# Reading antibody mutations against a PadR family regulator

The binder, an antibody Fv, covers a mostly helical surface of a bacterial PadR family transcriptional regulator, where charged and nonpolar side chains mingle. All structures and changes in binding described here are predictions, not measurements.

Target: MYYPIPSPVIEFLVLGIVAEQDSYGYEISQTLKLLTPIKESTLYPILKKMELSAYLETYSEAHQGRQRKYYRRTTLGSQQFTYLEEEWLRYSAAILDMAKGRLKK

Starting design: VH: QVQLVQSGAEVKKPGASVKVSCKAFGYISRNSGSHWVRQAPGQGLEWVGWIEPSDGYTNYAQKFQGRVTMTRDTSISTAYMELSRLRSDDTAVYYCARNLLLGFRLGIWGQGTMVTVSS VL: DIQMTQSPSSVSASVGDRVTIACRASESFYTVVNWYQQRPGKAPQLLIYANYNLQSGVPSRFSGSGSGTDFTLTINSLQPEDFATYYCQQSSNGLATFGGGTKLEIK

Folding the sequences together gives this model.
């Protein structure tokens, strides 16, 4: 990916990932690595912030013999996902419009 | 690949309720919201609201607040819209639609369900 | 409450003509607009998303443009199958609104 991916976009992607299926931190990081070389040291503070913001909730479950901290998207998280999706569409459209000389006021 | 099949036409009296179903065949992401859009005879499209399949979060157009309830049963891939206290100006074709991955891009539509409200 | 105003409400044109349909949002400097085509007796179909992106399978004679509050759908070289009603649609704050529609009729 040529452009760096800022934290709000990572939050948007995480909300999409866990809505498909509840997921744990390592699994989320591997999914994100399909798009960007994200470090766990960058991801885990973002996950913690999202939990504190009540966009995610957590529970512990055994997976493959290990205790894993799973993330589930809350109703507030679904609301945030819709907001971030709308903002991404506006952001990307505005960037392209300005770069191509189509934006007017 | 994805098909939405809606329940059949309904005839109702004023004051009654109607519940329309929309069953999805094929794969649809749990992030693909279920939307309802109506169209009165000879009129334009009117967005009613949507429901998020993953957790049941809903948002309704202000005009329908207090009269509409949207639900889903993910085990049978079916969304529902119930409209209560029907009046004659609720006579319309009711479409279900699913948004594509990004935004409210209503890319998959059901065939429509005619709801007629008459005395 | 964002309102979408479409103009004209109807237009009469011939096969081969170029037609432009306008849509205006009541608020917002950055509105993302989708366009739909509805043939008589059929469900609507998504035509253009996010202002100017063609949905898969849509012919290149269709194009979208605009920014801010003013948006247009253009059909170059009308074909017989293009005679339909066209709707613009926006979303904001988890709500959506359709324009009033533009009926495109054969002259």
């Amino acid at each position: 990916m040529y452009y760096p991916i800022p934290s709000p976009v990572i939050e948007f992607l995480v909300l999409g990932i866990v809505a498909e299926q509840d997921s744990y931190g390592y699994e989320i990081s591997q999914t994100l690595k399909l798009l960007t070389p994200i470090k766990e040291s960058t991801l885990y503070p973002i996950l913690k912030k999202m939990e504190l913001s009540a966009y995610l909730e957590t529970y512990s479950e055994a997976h493959q013999g290990r205790q894993r901290k799973y993330y589930r998207r809350t109703t507030l998280g679904s609301q945030q996902f819709t907001y971030l999706e709308e903002e991404w569409l506006r952001y990307s459209a505005a960037i392209l419009d300005m770069a191509k000389g189509r934006l007017k006021k | 690949q994805v098909q939405l099949v809606q329940s059949g036409a309904e005839v109702k009296k004023p004051g009654a309720s109607v519940k329309v179903s929309c069953k999805a065949f094929g794969y649809i992401s749990r992030n693909s919201g279920s939307h309802w859009v109506r169209q009165a005879p000879g009129q334009g499209l009117e967005w009613v609201g949507w429901i998020e399949p993953s957790d049941g979060y809903t948002n309704y157009a202000q005009k329908f607040q207090g009269r509409v309830t949207m639900t889903r049963d993910t085990s049978i891939s079916t969304a529902y819209m119930e409209l209560s206290r029907l009046r004659s100006d609720d006579t319309a074709v009711y479409y279900c639609a699913r948004n594509l991955l990004l935004g409210f891009r209503l890319g998959i539509w059901g065939q429509g369900t005619m709801v007629t409200v008459s005395s | 409450d964002i309102q979408m105003t479409q103009s004209p409400s109807s237009v009469s044109a011939s096969v081969g003509d170029r037609v432009t349909i306008a849509c205006r949002a009541s608020e917002s400097f950055y509105t993302v607009v989708n366009w739909y085509q509805q043939r008589p007796g059929k469900a609507p179909q998504l035509l253009i998303y996010a202002n100017y992106n063609l949905q898969s399978g849509v012919p290149s004679r269709f194009s979208g443009s605009g920014s801010g509050t003013d948006f247009t759908l253009t059909i170059n070289s009308l074909q017989p199958e293009d005679f339909a009603t066209y709707y613009c649609q926006q979303s904001s704050n988890g709500l959506a609104t359709f324009g009033g529609g533009t009926k495109l009729e054969i002259k």

HC and LC mark the binder's heavy and light chains, each numbered sequentially; unmarked residues belong to the target. Each round mutates the running best and is compared with it, and only improvements carry forward.

## Round 1: LC F29V

What does a smaller hydrophobic residue in CDR-L1 do?

Result: LC F29V reduces predicted binding. Neither this variant nor the start docks reliably, so contacts cannot explain why.

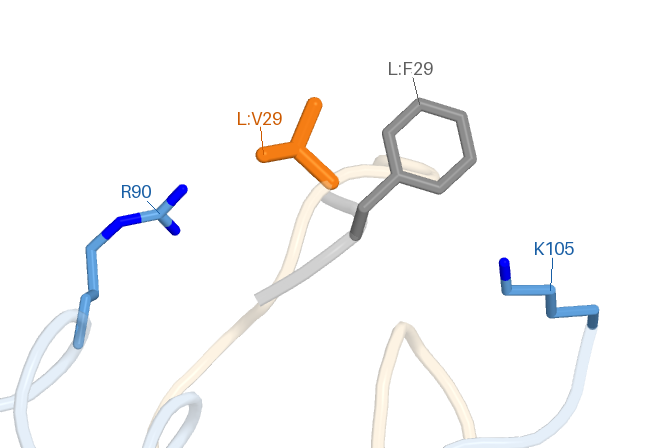
LC F29V (old side chain gray, new orange) with target Arg90 and Lys105 (blue). Each close-up shows one of several predicted models, with close polar atoms joined by dashes; some don't hold up in repeat predictions, and the text doesn't count them.

## Round 2: HC L102I and LC Y30K

How do isoleucine in CDR-H3 and lysine in CDR-L1 fare?

Result: Predicted binding is reduced. The binder's placement remains too uncertain to interpret.

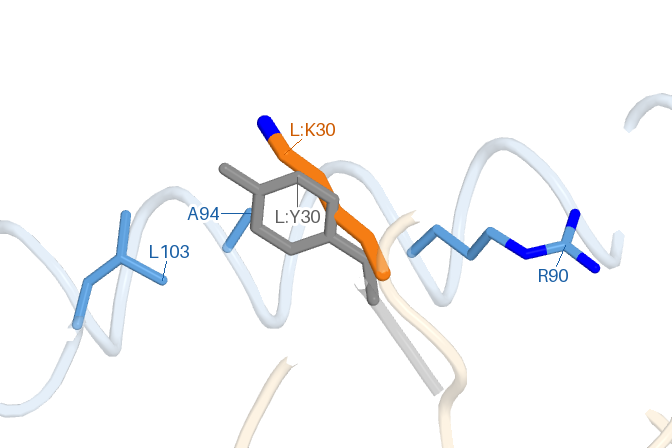
LC Y30K with target Arg90, Ala94 and Leu103.

## Round 3: HC G33R and LC S91F

What happens when small residues in CDR-H1 and CDR-L3 become large?

Result: Predicted binding improves, making this the running best. A credible pose emerges, in which HC Arg33 hydrogen-bonds to Thr82 and forms a salt bridge with Glu85, while LC Phe91 rests against Glu86 and Leu89. Either or both may anchor the binder on this helix.

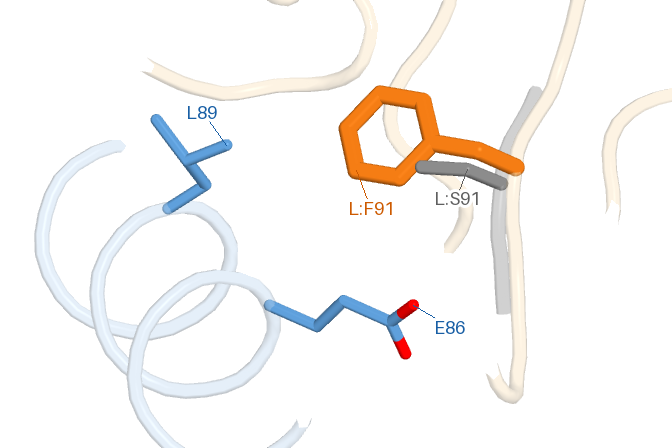
LC S91F with target Glu86 and Leu89.

## Round 4: LC A50V and LC G94E

What follows from valine in CDR-L2 and glutamate in CDR-L3?

Result: The pair reduces predicted binding, and the pose becomes uncertain. Beforehand, LC Ala50 has no lasting contact and the LC Gly94 backbone hydrogen-bonds to Glu86, which might repel an incoming glutamate.

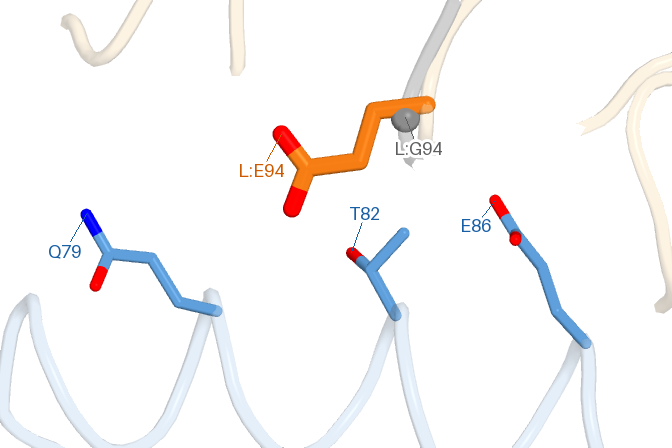
LC G94E with target Gln79, Thr82 and Glu86.

## Round 5: HC G103F and LC Y30P

What if CDR-H3 gains an aromatic ring and CDR-L1 trades one for proline?

Result: Predicted binding is greatly reduced, with no dependable pose. In the running best, the HC Gly103 backbone hydrogen-bonds to Glu85, while LC Tyr30 lies against Arg90 and Ala93 and bonds to Asp97 and, through its backbone, Arg90. Proline lacks both tyrosine's hydroxyl and a backbone NH.

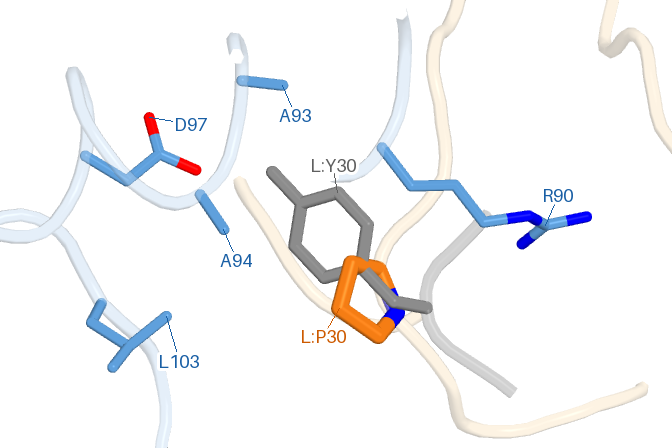
LC Y30P with target Arg90, Ala93, Ala94, Asp97 and Leu103.

## Round 6: HC G103F

What does this phenylalanine do alone?

Result: By itself, HC G103F sharply reduces predicted binding and unsettles the pose. A ring probably cannot fit where the backbone approaches Glu85.

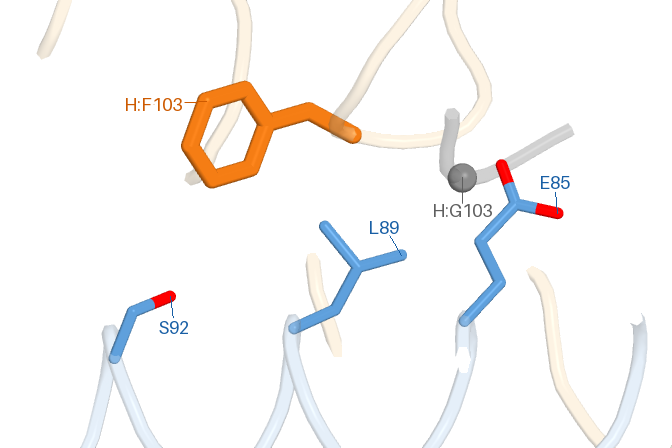
HC G103F with target Glu85, Leu89 and Ser92.

## Round 7: HC R30N

Does a shorter, neutral residue here in CDR-H1 matter?

Result: Predicted binding is essentially unchanged, so HC Arg30 stays. Arginine touches Glu20 and hydrogen-bonds to its backbone; asparagine bonds to the Ala19 backbone instead. HC Arg33 trades its salt bridge for a bond to the Ser78 backbone, so gains may offset losses.

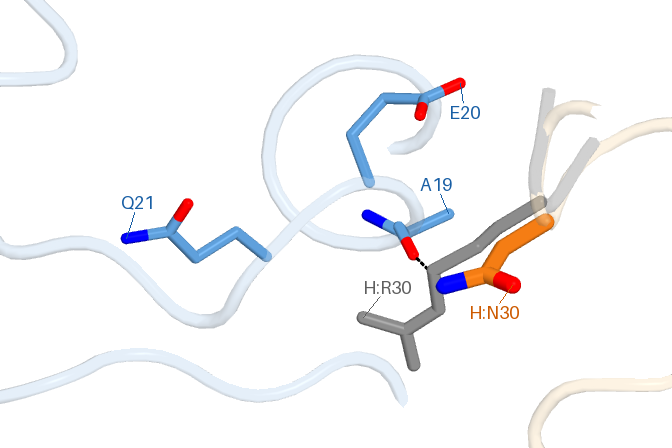
HC R30N with target Ala19, Glu20 and Gln21.

## Round 8: HC S29R and HC E52I

What comes of adding positive charge to CDR-H1 and removing negative charge from CDR-H2?

Result: Predicted binding is improved, and both mutations are kept. HC Arg29 leans on Glu20, where serine offers a hydrogen bond. HC Ile52 only grazes Arg73 and Ser78, giving up glutamate's salt bridge to Arg73. Those losses do not explain the gain, though a more positive binder may suit this acidic surface.

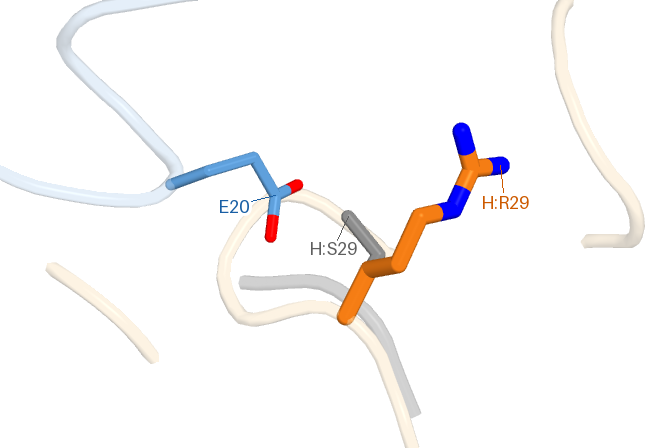
HC S29R with target Glu20.

## Round 9: HC S54N and LC S92R

How does replacing serines in CDR-H2 and CDR-L3 turn out?

Result: Together they improve predicted binding and join the running best. Both serines make only glancing contact, whereas HC Asn54 sits against Ala19 and hydrogen-bonds to its backbone. LC Arg92 approaches the like-charged Arg90, so the asparagine seems the likelier contributor.

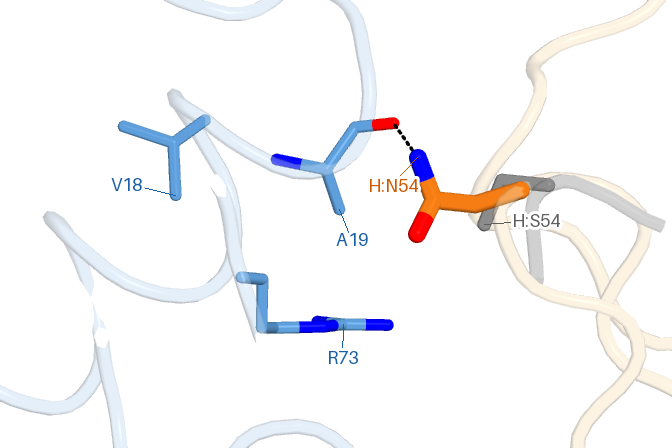
HC S54N with target Val18, Ala19 and Arg73.

## Round 10: HC R33G and HC N54S

What if both positions revert to their starting residues?

Result: Reverting reduces predicted binding. HC Gly33 cannot hold Thr82 or Glu85, and HC Ser54 loses the bond to Ala19, suggesting that at least one of the longer side chains matters.

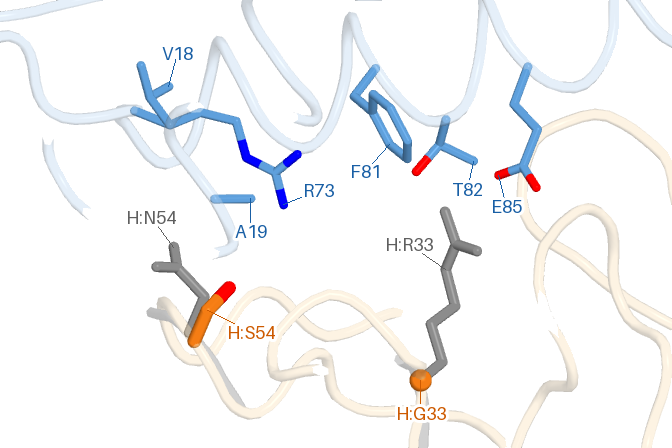
HC N54S and HC R33G with target Val18, Ala19, Arg73, Phe81, Thr82 and Glu85.

## Round 11: HC G103S and LC V32A

What do modest size changes in CDR-H3 and CDR-L1 bring?

Result: Predicted binding is reduced. HC Ser103 keeps the backbone bond to Glu85 and adds a side-chain bond, but HC Arg33 loses its salt bridge there, perhaps through competition. LC Ala32 merely brushes Leu89, whereas valine fits against Leu89 and Arg90. Either mutation could be responsible.

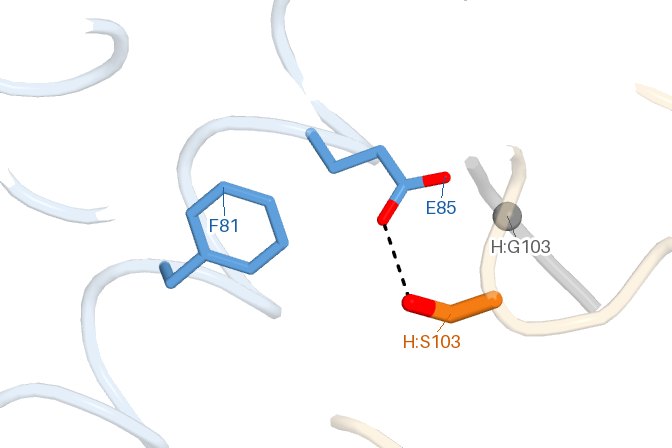
HC G103S with target Phe81 and Glu85, the old binder overlaid on the new pose.

## Round 12: HC R30H and LC G94K

How do histidine in CDR-H1 and lysine in CDR-L3 perform?

Result: A large reduction in predicted binding follows. HC His30 keeps the backbone bond to Glu20 but loses arginine's packing. LC Lys94 retains the backbone bond to Glu86 and reaches Thr82, while LC Val32 and LC Tyr52 lose packing against Arg90 and Asp97, respectively. These shifts hardly explain so large a drop.

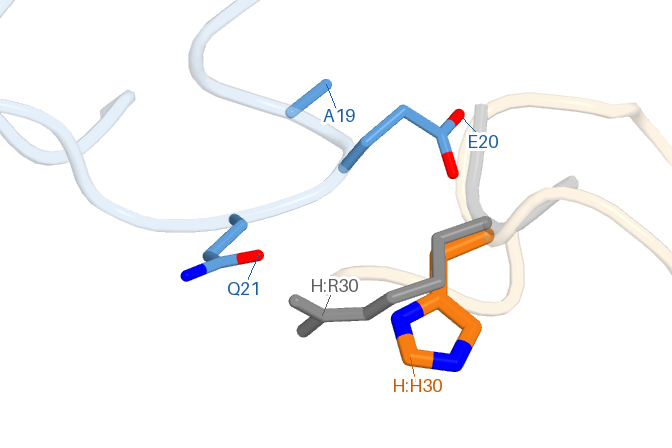
HC R30H with target Ala19, Glu20 and Gln21.

## Round 13: HC N54E and LC G94K

What if that lysine comes with glutamate in CDR-H2?

Result: Again predicted binding is greatly reduced. No reliable pose shows what becomes of the bonds from HC Asn54 to Ala19 and LC Gly94 to Glu86. The recurring lysine is suspect, but is not tested alone.

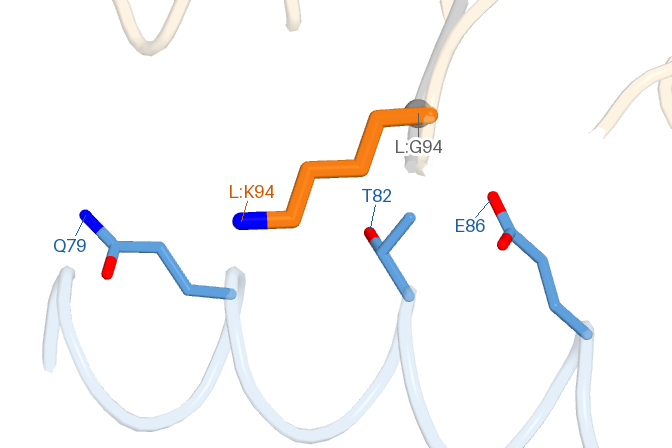
LC G94K with target Gln79, Thr82 and Glu86.

## Round 14: HC G103R and LC Y30E

What do new charges in CDR-H3 and CDR-L1 do?

Result: They strongly reduce predicted binding and leave the pose unresolved. Arginine may crowd glycine's approach to Glu85. Glutamate removes the ring lying against Ala93, Ala94 and Leu103, and could repel Asp97.

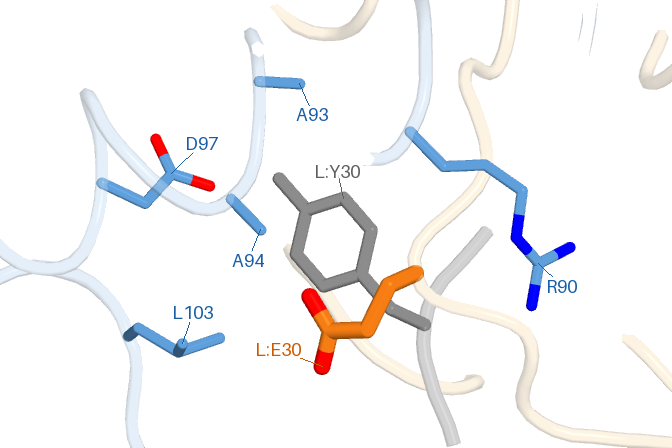
LC Y30E overlaid on the earlier design's pose, with target Arg90, Ala93, Ala94, Asp97 and Leu103.

## Round 15: HC N54M

How does methionine compare with asparagine in CDR-H2?

Result: HC N54M improves predicted binding and is kept. Methionine gives up the Ala19 backbone bond but nestles against both Ala19 and Arg73, while HC Arg30 now bonds to that backbone. A flexible, nonpolar side chain apparently suits this patch.

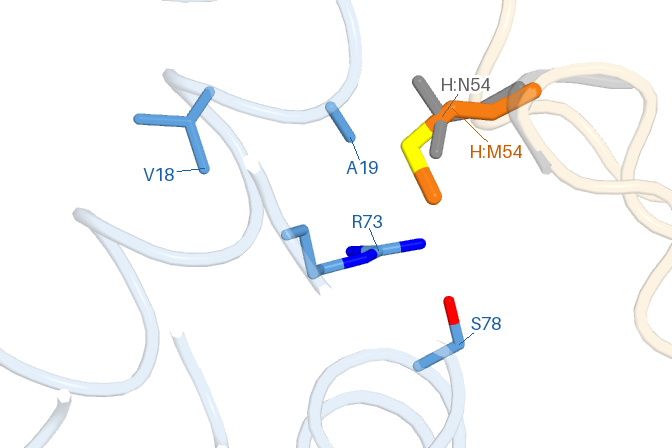
HC N54M with target Val18, Ala19, Arg73 and Ser78.

## Round 16: HC R30N and HC R33K

What happens when two CDR-H1 arginines are replaced?

Result: Predicted binding is reduced. HC Lys33 still engages Thr82 and Glu85, and HC Asn30 still holds Glu20. However, the HC Arg30 bond to Ala19 disappears, HC Met54 leaves Arg73 and LC Val32 leaves Leu89, which together may account for the decline.

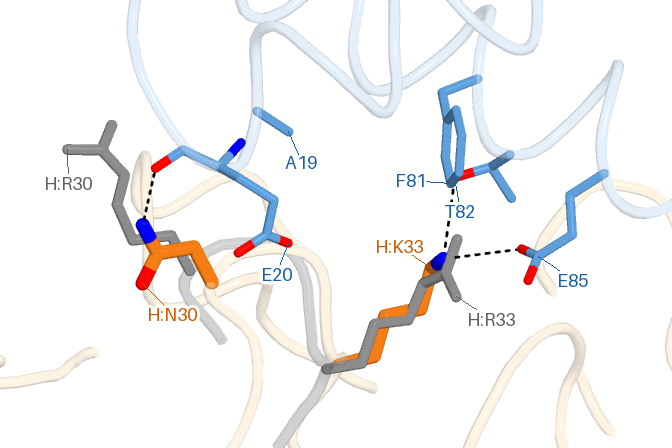
HC R30N and HC R33K with target Ala19, Glu20, Phe81, Thr82 and Glu85.

## Round 17: LC R92N

What does neutralizing this CDR-L3 charge do?

Result: Predicted binding stays about the same, so LC Arg92 remains. Asparagine replaces the like-charge encounter with a hydrogen bond to Arg90, but LC Tyr30 and LC Tyr52 lose their bonds to Asp97, possibly cancelling the benefit.

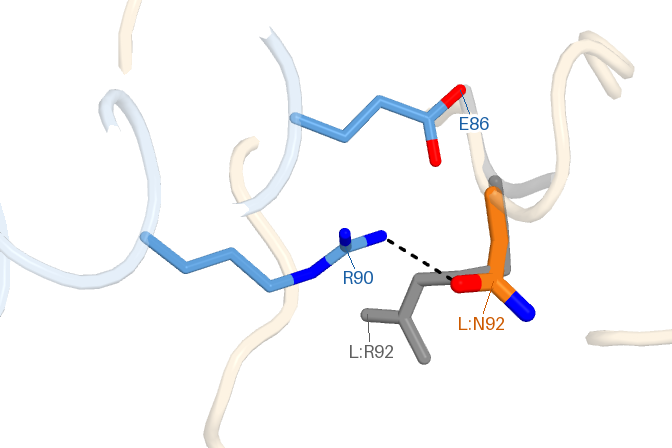
LC R92N with target Glu86 and Arg90.

## The overall best

The best design comes from round 15 and carries HC S29R, G33R, E52I and S54M with LC S91F and S92R. Its predicted binding is greatly improved over the start, although confidence in the modelled interface is moderate.

Final design: VH: QVQLVQSGAEVKKPGASVKVSCKAFGYIRRNSRSHWVRQAPGQGLEWVGWIIPMDGYTNYAQKFQGRVTMTRDTSISTAYMELSRLRSDDTAVYYCARNLLLGFRLGIWGQGTMVTVSS VL: DIQMTQSPSSVSASVGDRVTIACRASESFYTVVNWYQQRPGKAPQLLIYANYNLQSGVPSRFSGSGSGTDFTLTINSLQPEDFATYYCQQFRNGLATFGGGTKLEIK

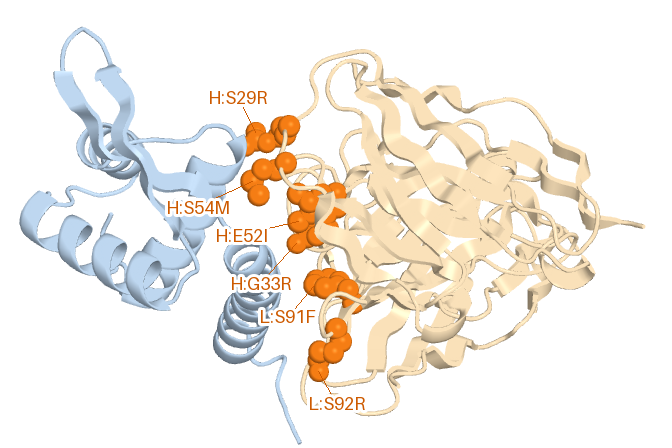
The final complex, with the target pale blue, the binder pale orange and side chains differing from the start as orange spheres.

## What this target wants

Along the helix from Thr82 to Leu89, the predictions favor arginine at HC 33 to pair with Glu85 and phenylalanine at LC 91 against Leu89, though their contributions are never isolated. HC Leu102 and LC Val32 add nonpolar cover for Leu89, and LC Tyr30 extends the interface to Ala93, Ala94 and Asp97.

Around Ala19, Glu20 and Arg73, they favor arginines at HC 29 and 30 and nonpolar residues at HC 52 and 54, with the clearest evidence for HC Met54.

They also favor glycine at HC 103 and LC 94, where the backbone bonds to Glu85 and Glu86. Avoid bulk at HC 103 and, on evidence from paired mutations only, charged residues at LC 94 or loss of the LC Tyr30 ring.